The target is an antibiotic biosynthesis monooxygenase from Sphingomonadaceae.

Target sequence: MKIVIARAQVISDMREVFVGAAGACVAATRREPGCLAYDMYESLTEPGVFVAVEQWESEVAIDAHFLLPHTAAFLETAARCVTTPPLIEEYEASERRVR

Starting minibinder sequence: GEEELKELLRKQVKKAKENLKEGKPAVLYVRFPKGDVLKMFIVGVVKKEDGLTEEEIVEKHFEKFKEMYEEVKKQ

Modelled complex:
């Protein structure tokens, strides 16, 4: 299982544009095969800082996501909305352990 | 080195080629390890209507990709 965390600072005047595009991307991405969870959140203490938290079955699922039109559409819009390139980290997650 | 960075980008351009042939946009992204974390860079979105060869796409996006990589490496 893969976890992706992406962090970006959004230009204040572009917040509504970004949120609209992000919402459409979340809805479309949640329908993808291999998407286990996908949403975006704004920081409680840093206005305009948004974090995507994503769960994927595999790296193959992530790669397929980048080939889809809704992903490209969001990233084109988001590039106009952010102050710097986003910080994106990918983690391998082990199984959850239950006592 | 710089040529190793270009090769990383070339691999992503090659993967995007099927979408470009079908008239679909393609996201250029690259992964590299840093410590225990795999960093991902969204280099850009490319489209068939840009009319660029694979190498032209690489050259167009490389300086921004290199800048992003060097910024993360300093951290």
């Amino acid at each position: 299982m893969k976890i992706v965390i992406a962090r970006a600072q959004v230009i204040s005047d572009m917040r509504e544009v970004f949120v609209g595009a992000a919402g459409a991307c979340v809805a479309a991405t949640r329908r993808e095969p291999g998407c286990l969870a996908y949403d975006m959140y704004e920081s409680l203490t840093e206005p305009g800082v948004f974090v995507a938290v994503e769960q994927w079955e595999s790296e193959v699922a992530i790669d397929a996501h980048f080939l889809l039109p809704h992903t490209a559409a969001f990233l084109e819009t988001a590039a106009r909305c952010v102050t710097t390139p986003p910080l994106i980290e990918e983690y391998e997650a082990s199984e959850r352990r239950v006592r | 080195g710089e040529e190793e960075l270009k090769e990383l980008l070339r691999k992503q351009v090659k993967k995007a080629k099927e979408n470009l042939k079908e008239g679909k946009p393609a996201v250029l992204y690259v992964r590299f390890p840093k410590g225990d974390v795999l960093k991902m860079f969204i280099v850009g979105v490319v489209k068939k209507e840009d009319g660029l060869t694979e190498e032209e796409i690489v050259e167009k996006h490389f300086e921004k990709f290199k800048e992003m990589y060097e910024e993360v490496k300093k951290q």

All structures and binding effects described here are computed predictions, not experimental findings.

## Trial 1: Position 16

Q: Does A16→V leave the binder better or worse off than the incumbent, the best design so far?

A: Neither; predicted binding looks about equal. A16, in the binder's first helix, has no steady contact with the target, and valine only grazes the target's L67. Elsewhere, binder M68 loses its packing against target P85. The starting design remains the incumbent.

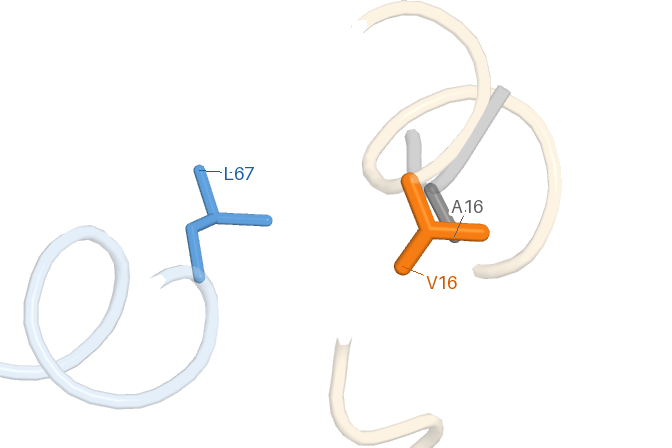
A16→V near target L67, with the old side chain gray, the new one orange and target residues blue. Dashes in these pictures mark polar contacts in a single prediction; the description keeps to bonds found in a majority of the models.

## Trial 2: Positions 38, 40, 51 and 64

Q: How does a variant with L38→R, M40→Y, G51→N and K64→R fare against the incumbent?

A: It is predicted to fare worse. On the binder's second strand, R38 adds salt bridges to target E59 and E90, while Y40 keeps methionine's contacts and adds a hydrogen bond to E90. Positions 51 and 64 stay clear of the target.

However, binder N19 loses its hydrogen bond to the backbone of target L67, and binder Y29 and R31 stop packing against target D63 and E90, respectively. The larger side chains may crowd a patch that R31 already serves, though no single change can be blamed. All are dropped.

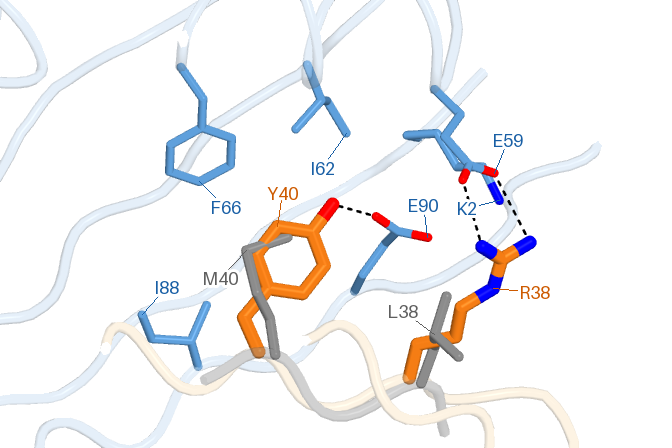
M40→Y and L38→R among target E59, I62, F66, I88 and E90.

## Trial 3: Position 37

Q: Is binding lower or higher after V37→I?

A: Neither; it is computed to be essentially the same. Both side chains reach from the second strand to lie against target E89 and Y91. The extra carbon finds no new partner, and valine stays.

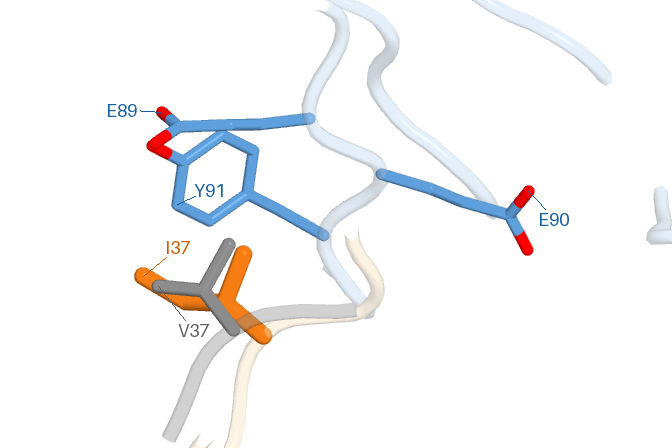
V37→I beside target E89, E90 and Y91.

## Trial 4: Positions 15, 31, 37 and 64

Q: Would K15→G, R31→L, V37→F and K64→Q be worth keeping together?

A: No, predicted binding declines sharply. The variant cannot be placed on the target with confidence, so only the old contacts can guide us. Binder K15 forms a salt bridge with target D63, and R31, on the first strand, bridges to target E59, D63 and E90. Glycine and leucine cannot supply that positive charge. This is a plausible cause, but the changes at 37 and 64 are not separated from it.

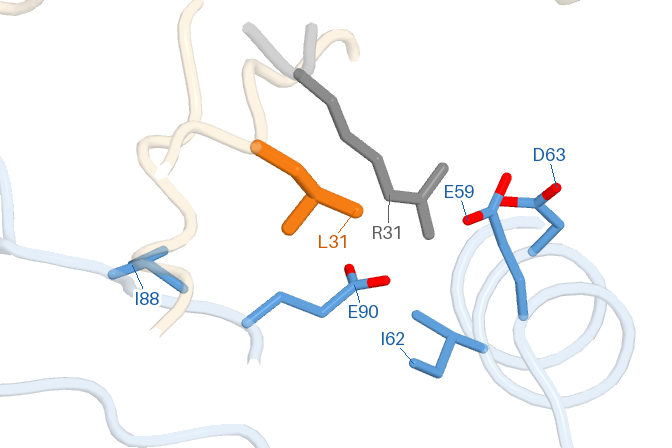
R31→L near target E59, D63 and E90, with the variant laid onto the earlier design's pose.

## Trial 5: Position 47

Q: What consequence does K47→Y have for binding?

A: Predicted binding becomes stronger. On the second strand, lysine's salt bridge with target E76 gives way to a hydrogen bond from tyrosine. Binder P25 also gains packing against target P69, while binder N19 loses its hydrogen bond to L67. An exposed salt bridge can be worth little in water, and a stiffer side chain may serve better here. Y47 joins the incumbent.

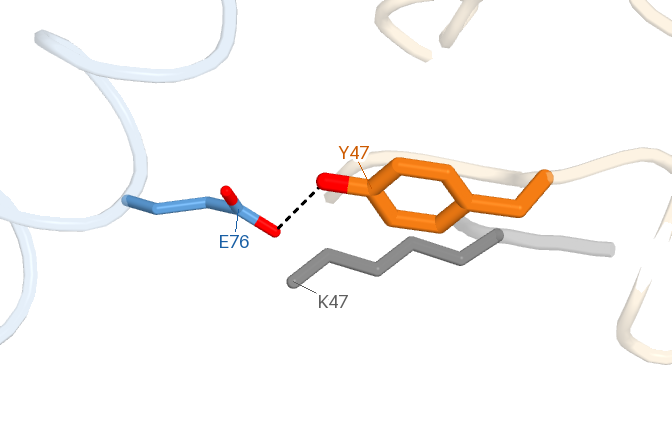
K47→Y beside target E76.

## Trial 6: Position 25

Q: Would the P25→L variant bind better or worse than the incumbent?

A: Better, according to the prediction. Proline, on the first strand, rests against target P69 and A72. Leucine keeps these contacts and also reaches target L67, probably covering more of this nonpolar patch. L25 is carried forward.

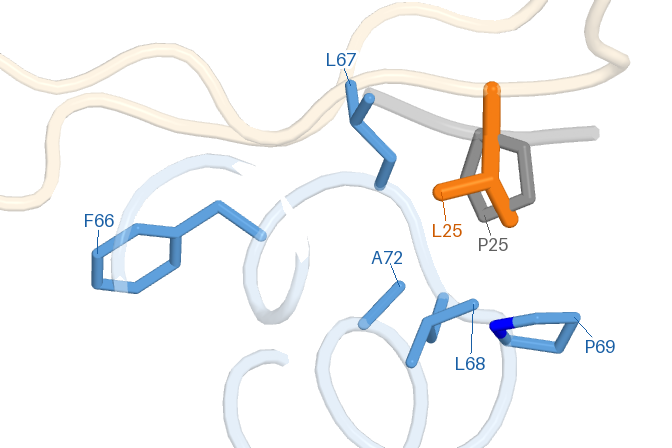
P25→L beside target L67, P69 and A72.

## Trial 7: Positions 27, 31, 71 and 75

Q: Do V27→Y, R31→N, E71→R and Q75→E leave the binder better or worse off?

A: Far worse in the prediction, with no reliable placement on the target. In the incumbent, V27 nestles against target F66, A72 and L75, where tyrosine may be too bulky. Asparagine also gives up R31's salt bridges. Binder E71 and Q75, near the chain's end, only skim the target, making them less likely culprits. The whole set is dropped.

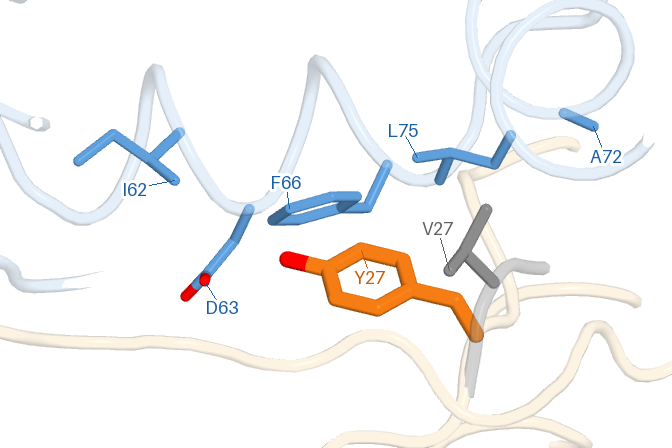
V27→Y near target F66, A72 and L75, with the variant laid onto the earlier design's pose.

## Trial 8: Positions 11, 29, 39 and 40

Q: How does the combination of K11→E, Y29→H, K39→V and M40→I fare against the incumbent?

A: It is predicted to fare better. On the first strand, H29 retains tyrosine's packing against target F66 but loses its contacts with D63. On the second, V39 gives up lysine's salt bridge with target E89 and only brushes L87 and I88. I40 keeps its backbone hydrogen bond and packing with target I88, while trading F66 for E90. Position 11 stays out of contact.

The contacts alone do not explain the gain. Valine and isoleucine favor strands and may steady this one, but no change can take individual credit. All four enter the incumbent.

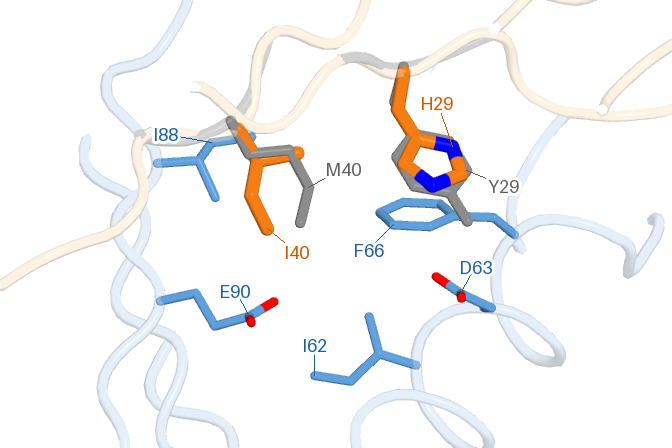
M40→I and Y29→H among target D63, F66, I88 and E90.

## Trial 9: Positions 25, 27, 29 and 68

Q: Is binding lower or higher after L25→P, V27→A, H29→Y and M68→Q?

A: Much lower, by prediction. Proline loses target L67 and P69, and alanine loses target A72 and L75. Y29 regains its hydrogen bond to target D63, while Q68, in the binder's second helix, still lies against target P85. Thinner nonpolar packing is a likely cause, consistent with leucine's advantage in trial 6. The incumbent stands.

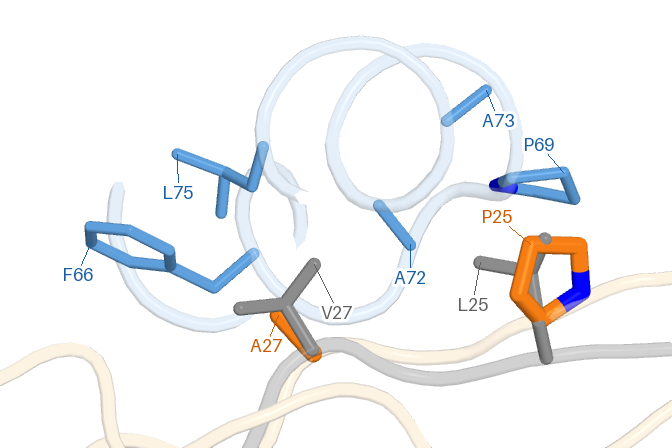
L25→P and V27→A near target F66, P69, A72 and L75, with the old binder laid onto the new pose.

## Trial 10: Position 64

Q: Would K64→Q be worth keeping?

A: Not especially; modelled binding barely changes. Neither side chain at this second-helix position makes steady contact with the target, so the charge probably matters little. Lysine stays.

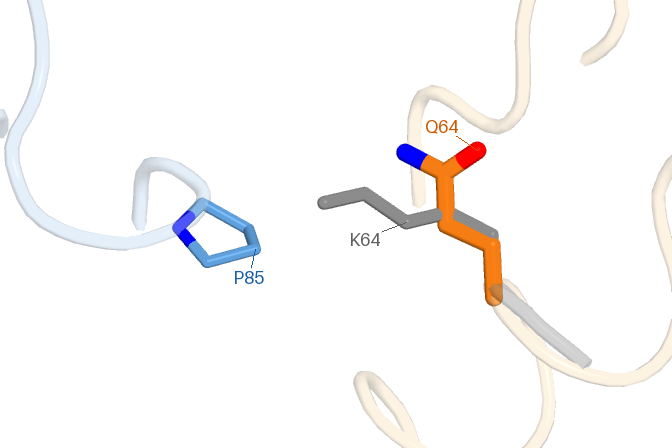
K64→Q, shown with target P85.

## Trial 11: Position 31

Q: What does R31→F do to binding?

A: Predicted binding becomes far weaker, and no dependable arrangement of the complex emerges. Arginine lies against target E59 and E90 and forms salt bridges with them and D63. Phenylalanine offers these acidic groups neither charge nor hydrogen bonds. Since this change comes alone, it strengthens the suspicion that losing R31 contributes to trials 4 and 7. Arginine stays.

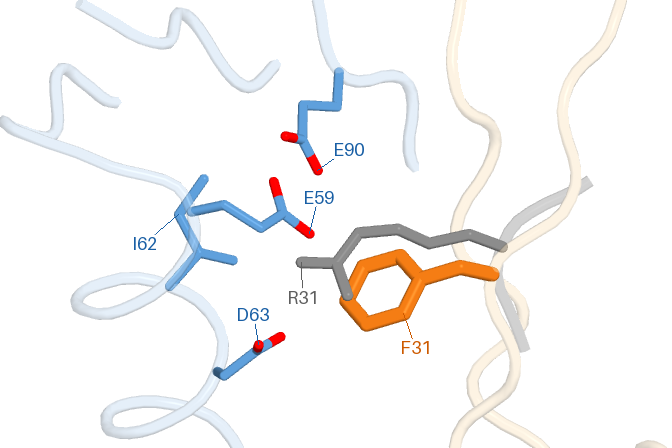
R31→F with target E59, I62, D63 and E90.

## Trial 12: Position 37

Q: Would the V37→K variant bind better or worse than the incumbent?

A: Neither; it is expected to bind about the same. Lysine keeps valine's contact with target Y91 and adds packing and a salt bridge with E89. Binder H29 also gains a hydrogen bond to target D63. The cost of stripping water from these groups may offset the new pairings. Valine is retained.

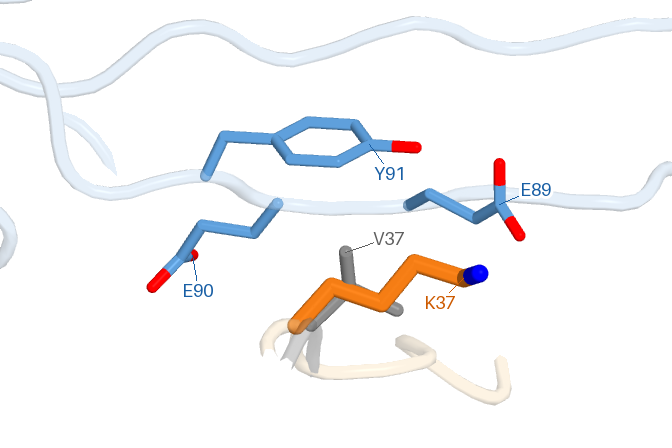
V37→K beside target E89, E90 and Y91.

## Trial 13: Positions 25, 38, 68 and 72

Q: Do L25→N, L38→I, M68→Q and V72→Y leave the binder better or worse off?

A: Far worse, as modelled. Asparagine replaces leucine's packing on target L67, P69 and A72 with a hydrogen bond to the L67 backbone. Binder I38 and Q68 keep their predecessors' contacts, though R31 stops packing against target E90. Binder Y72, in the second helix, loses valine's faint touch on target L87. A polar group on the nonpolar patch is a reasonable suspect, but is not tested alone. None of these changes is kept.

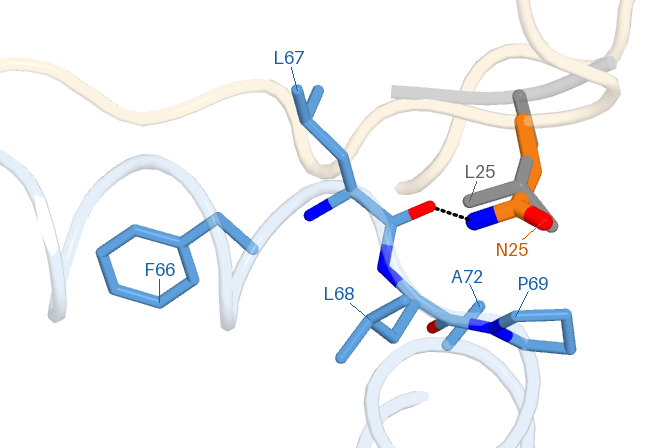
L25→N beside target L67, P69 and A72.

## Trial 14: Positions 29, 38, 39 and 47

Q: How does a variant with H29→Y, L38→P, V39→I and Y47→K fare?

A: It is predicted to fare far worse. P38 keeps a backbone hydrogen bond with target E90 but loses leucine's packing there. Proline has no backbone NH and may distort the strand pairing. Y29 hydrogen-bonds to target D63, I39 packs against target L87, and K47 restores the salt bridge with target E76, undoing trial 5's gain.

Farther away, binder L25 loses target L67 and P69, and binder V27 loses its backbone hydrogen bond with target F66, suggesting a broader shift. The incumbent stands.

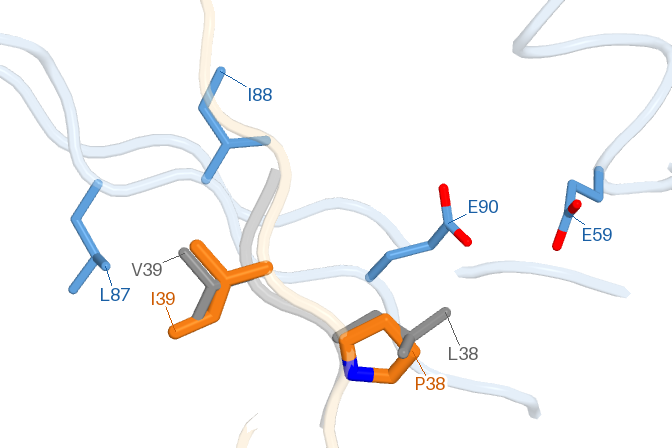
L38→P and V39→I near target E59, L87, I88 and E90.

## Trial 15: Position 19

Q: Is binding lower or higher after N19→Y?

A: Neither; the prediction is essentially unchanged. In the incumbent, N19 already reaches from the first helix to rest on target L67. The larger ring meets only that same residue, and asparagine stays.

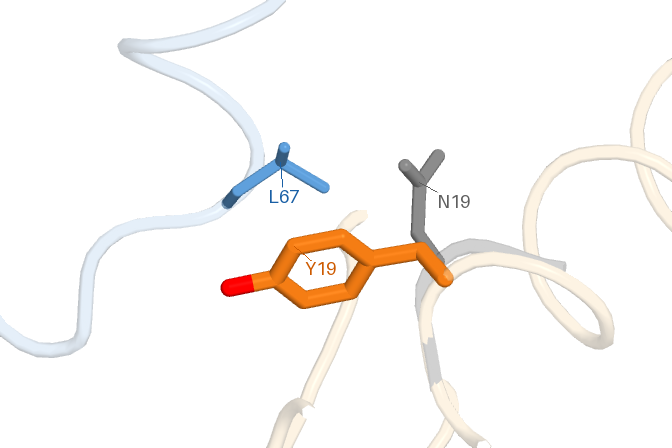
N19→Y beside target L67.

## Trial 16: Position 31

Q: Would R31→Q be worth adopting?

A: No, predicted binding falls steeply. Glutamine makes a hydrogen bond to target E59, but arginine's salt bridges with E59, D63 and E90 disappear, along with its packing. Polarity without arginine's charge and reach appears insufficient.

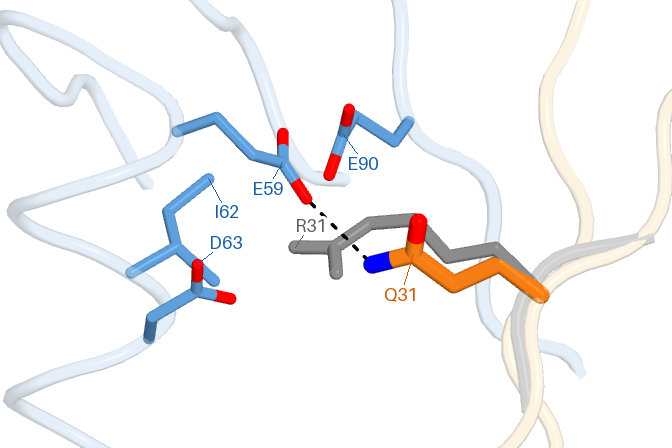
R31→Q near target E59, D63 and E90.

## Trial 17: Position 31

Q: What consequence does R31→H have?

A: Computed binding becomes far weaker. Histidine makes only glancing contact with target E59 and E90, and forms none of arginine's salt bridges. It is shorter and mostly uncharged at neutral pH, which fits the pattern of the other replacements here. R31 remains.

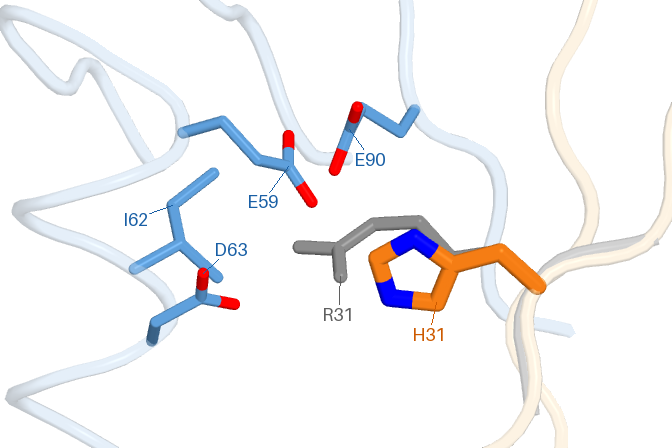
R31→H near target E59, D63 and E90.

## Trial 18: Position 25

Q: Would the L25→I variant bind better or worse than the incumbent?

A: Worse, according to the prediction. Isoleucine keeps target L67, P69 and A72 and adds target L68, while binder H29 gains a hydrogen bond to target D63. These contacts do not account for the decline. Branching closer to the backbone may simply fit less comfortably. Leucine stays.

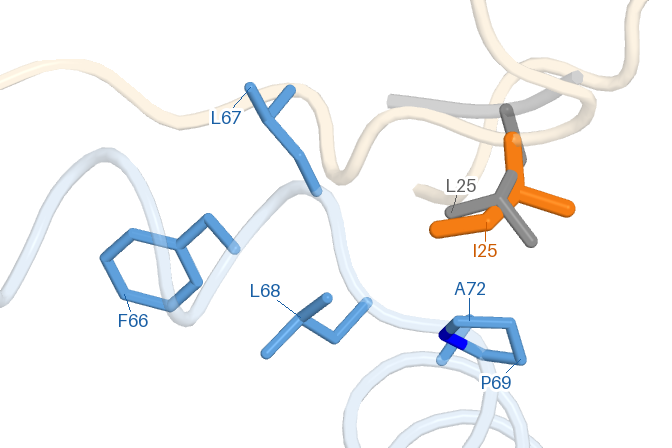
L25→I beside target L67, L68, P69 and A72.

## What this target wants

The best design comes from trial 8 and carries K11→E, P25→L, Y29→H, K39→V, M40→I and K47→Y. It is predicted to bind far better than the starting design, with a confidently modelled interface.

Final sequence: GEEELKELLREQVKKAKENLKEGKLAVLHVRFPKGDVLVIFIVGVVYKEDGLTEEEIVEKHFEKFKEMYEEVKKQ

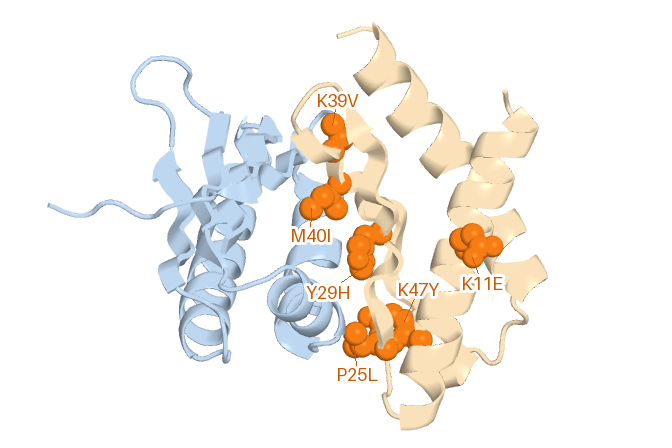
The final complex, with the target pale blue, the binder pale orange and side chains that differ from the start as orange spheres.

The predictions most clearly favor arginine at binder position 31, facing target E59, D63 and E90. Every replacement tried, whether alone or in a set, is predicted to bind far worse.

They also favor well-fitted nonpolar packing along the target's helical surface. Binder L25 covers target L67, P69 and A72, and is preferred to both proline and isoleucine. Binder V27 sits against target F66, A72 and L75, with H29 and I42 also meeting F66. At target E76, tyrosine at binder position 47 is preferred to lysine.

The favored design pairs its second strand with the target's, through backbone hydrogen bonds from binder L38 to target E90 and from binder I40 to target I88. Binder positions 16, 19, 37 and 64 tolerate the single changes tried, without gaining from them.

The predictions argue against removing R31 and, less directly because the changes come in sets, against a polar residue at 25, a much larger or smaller one at 27, and proline at 38. Nor do they reward salt bridges for their own sake: the one added at 37 brings no predicted gain, and 47 does better without one.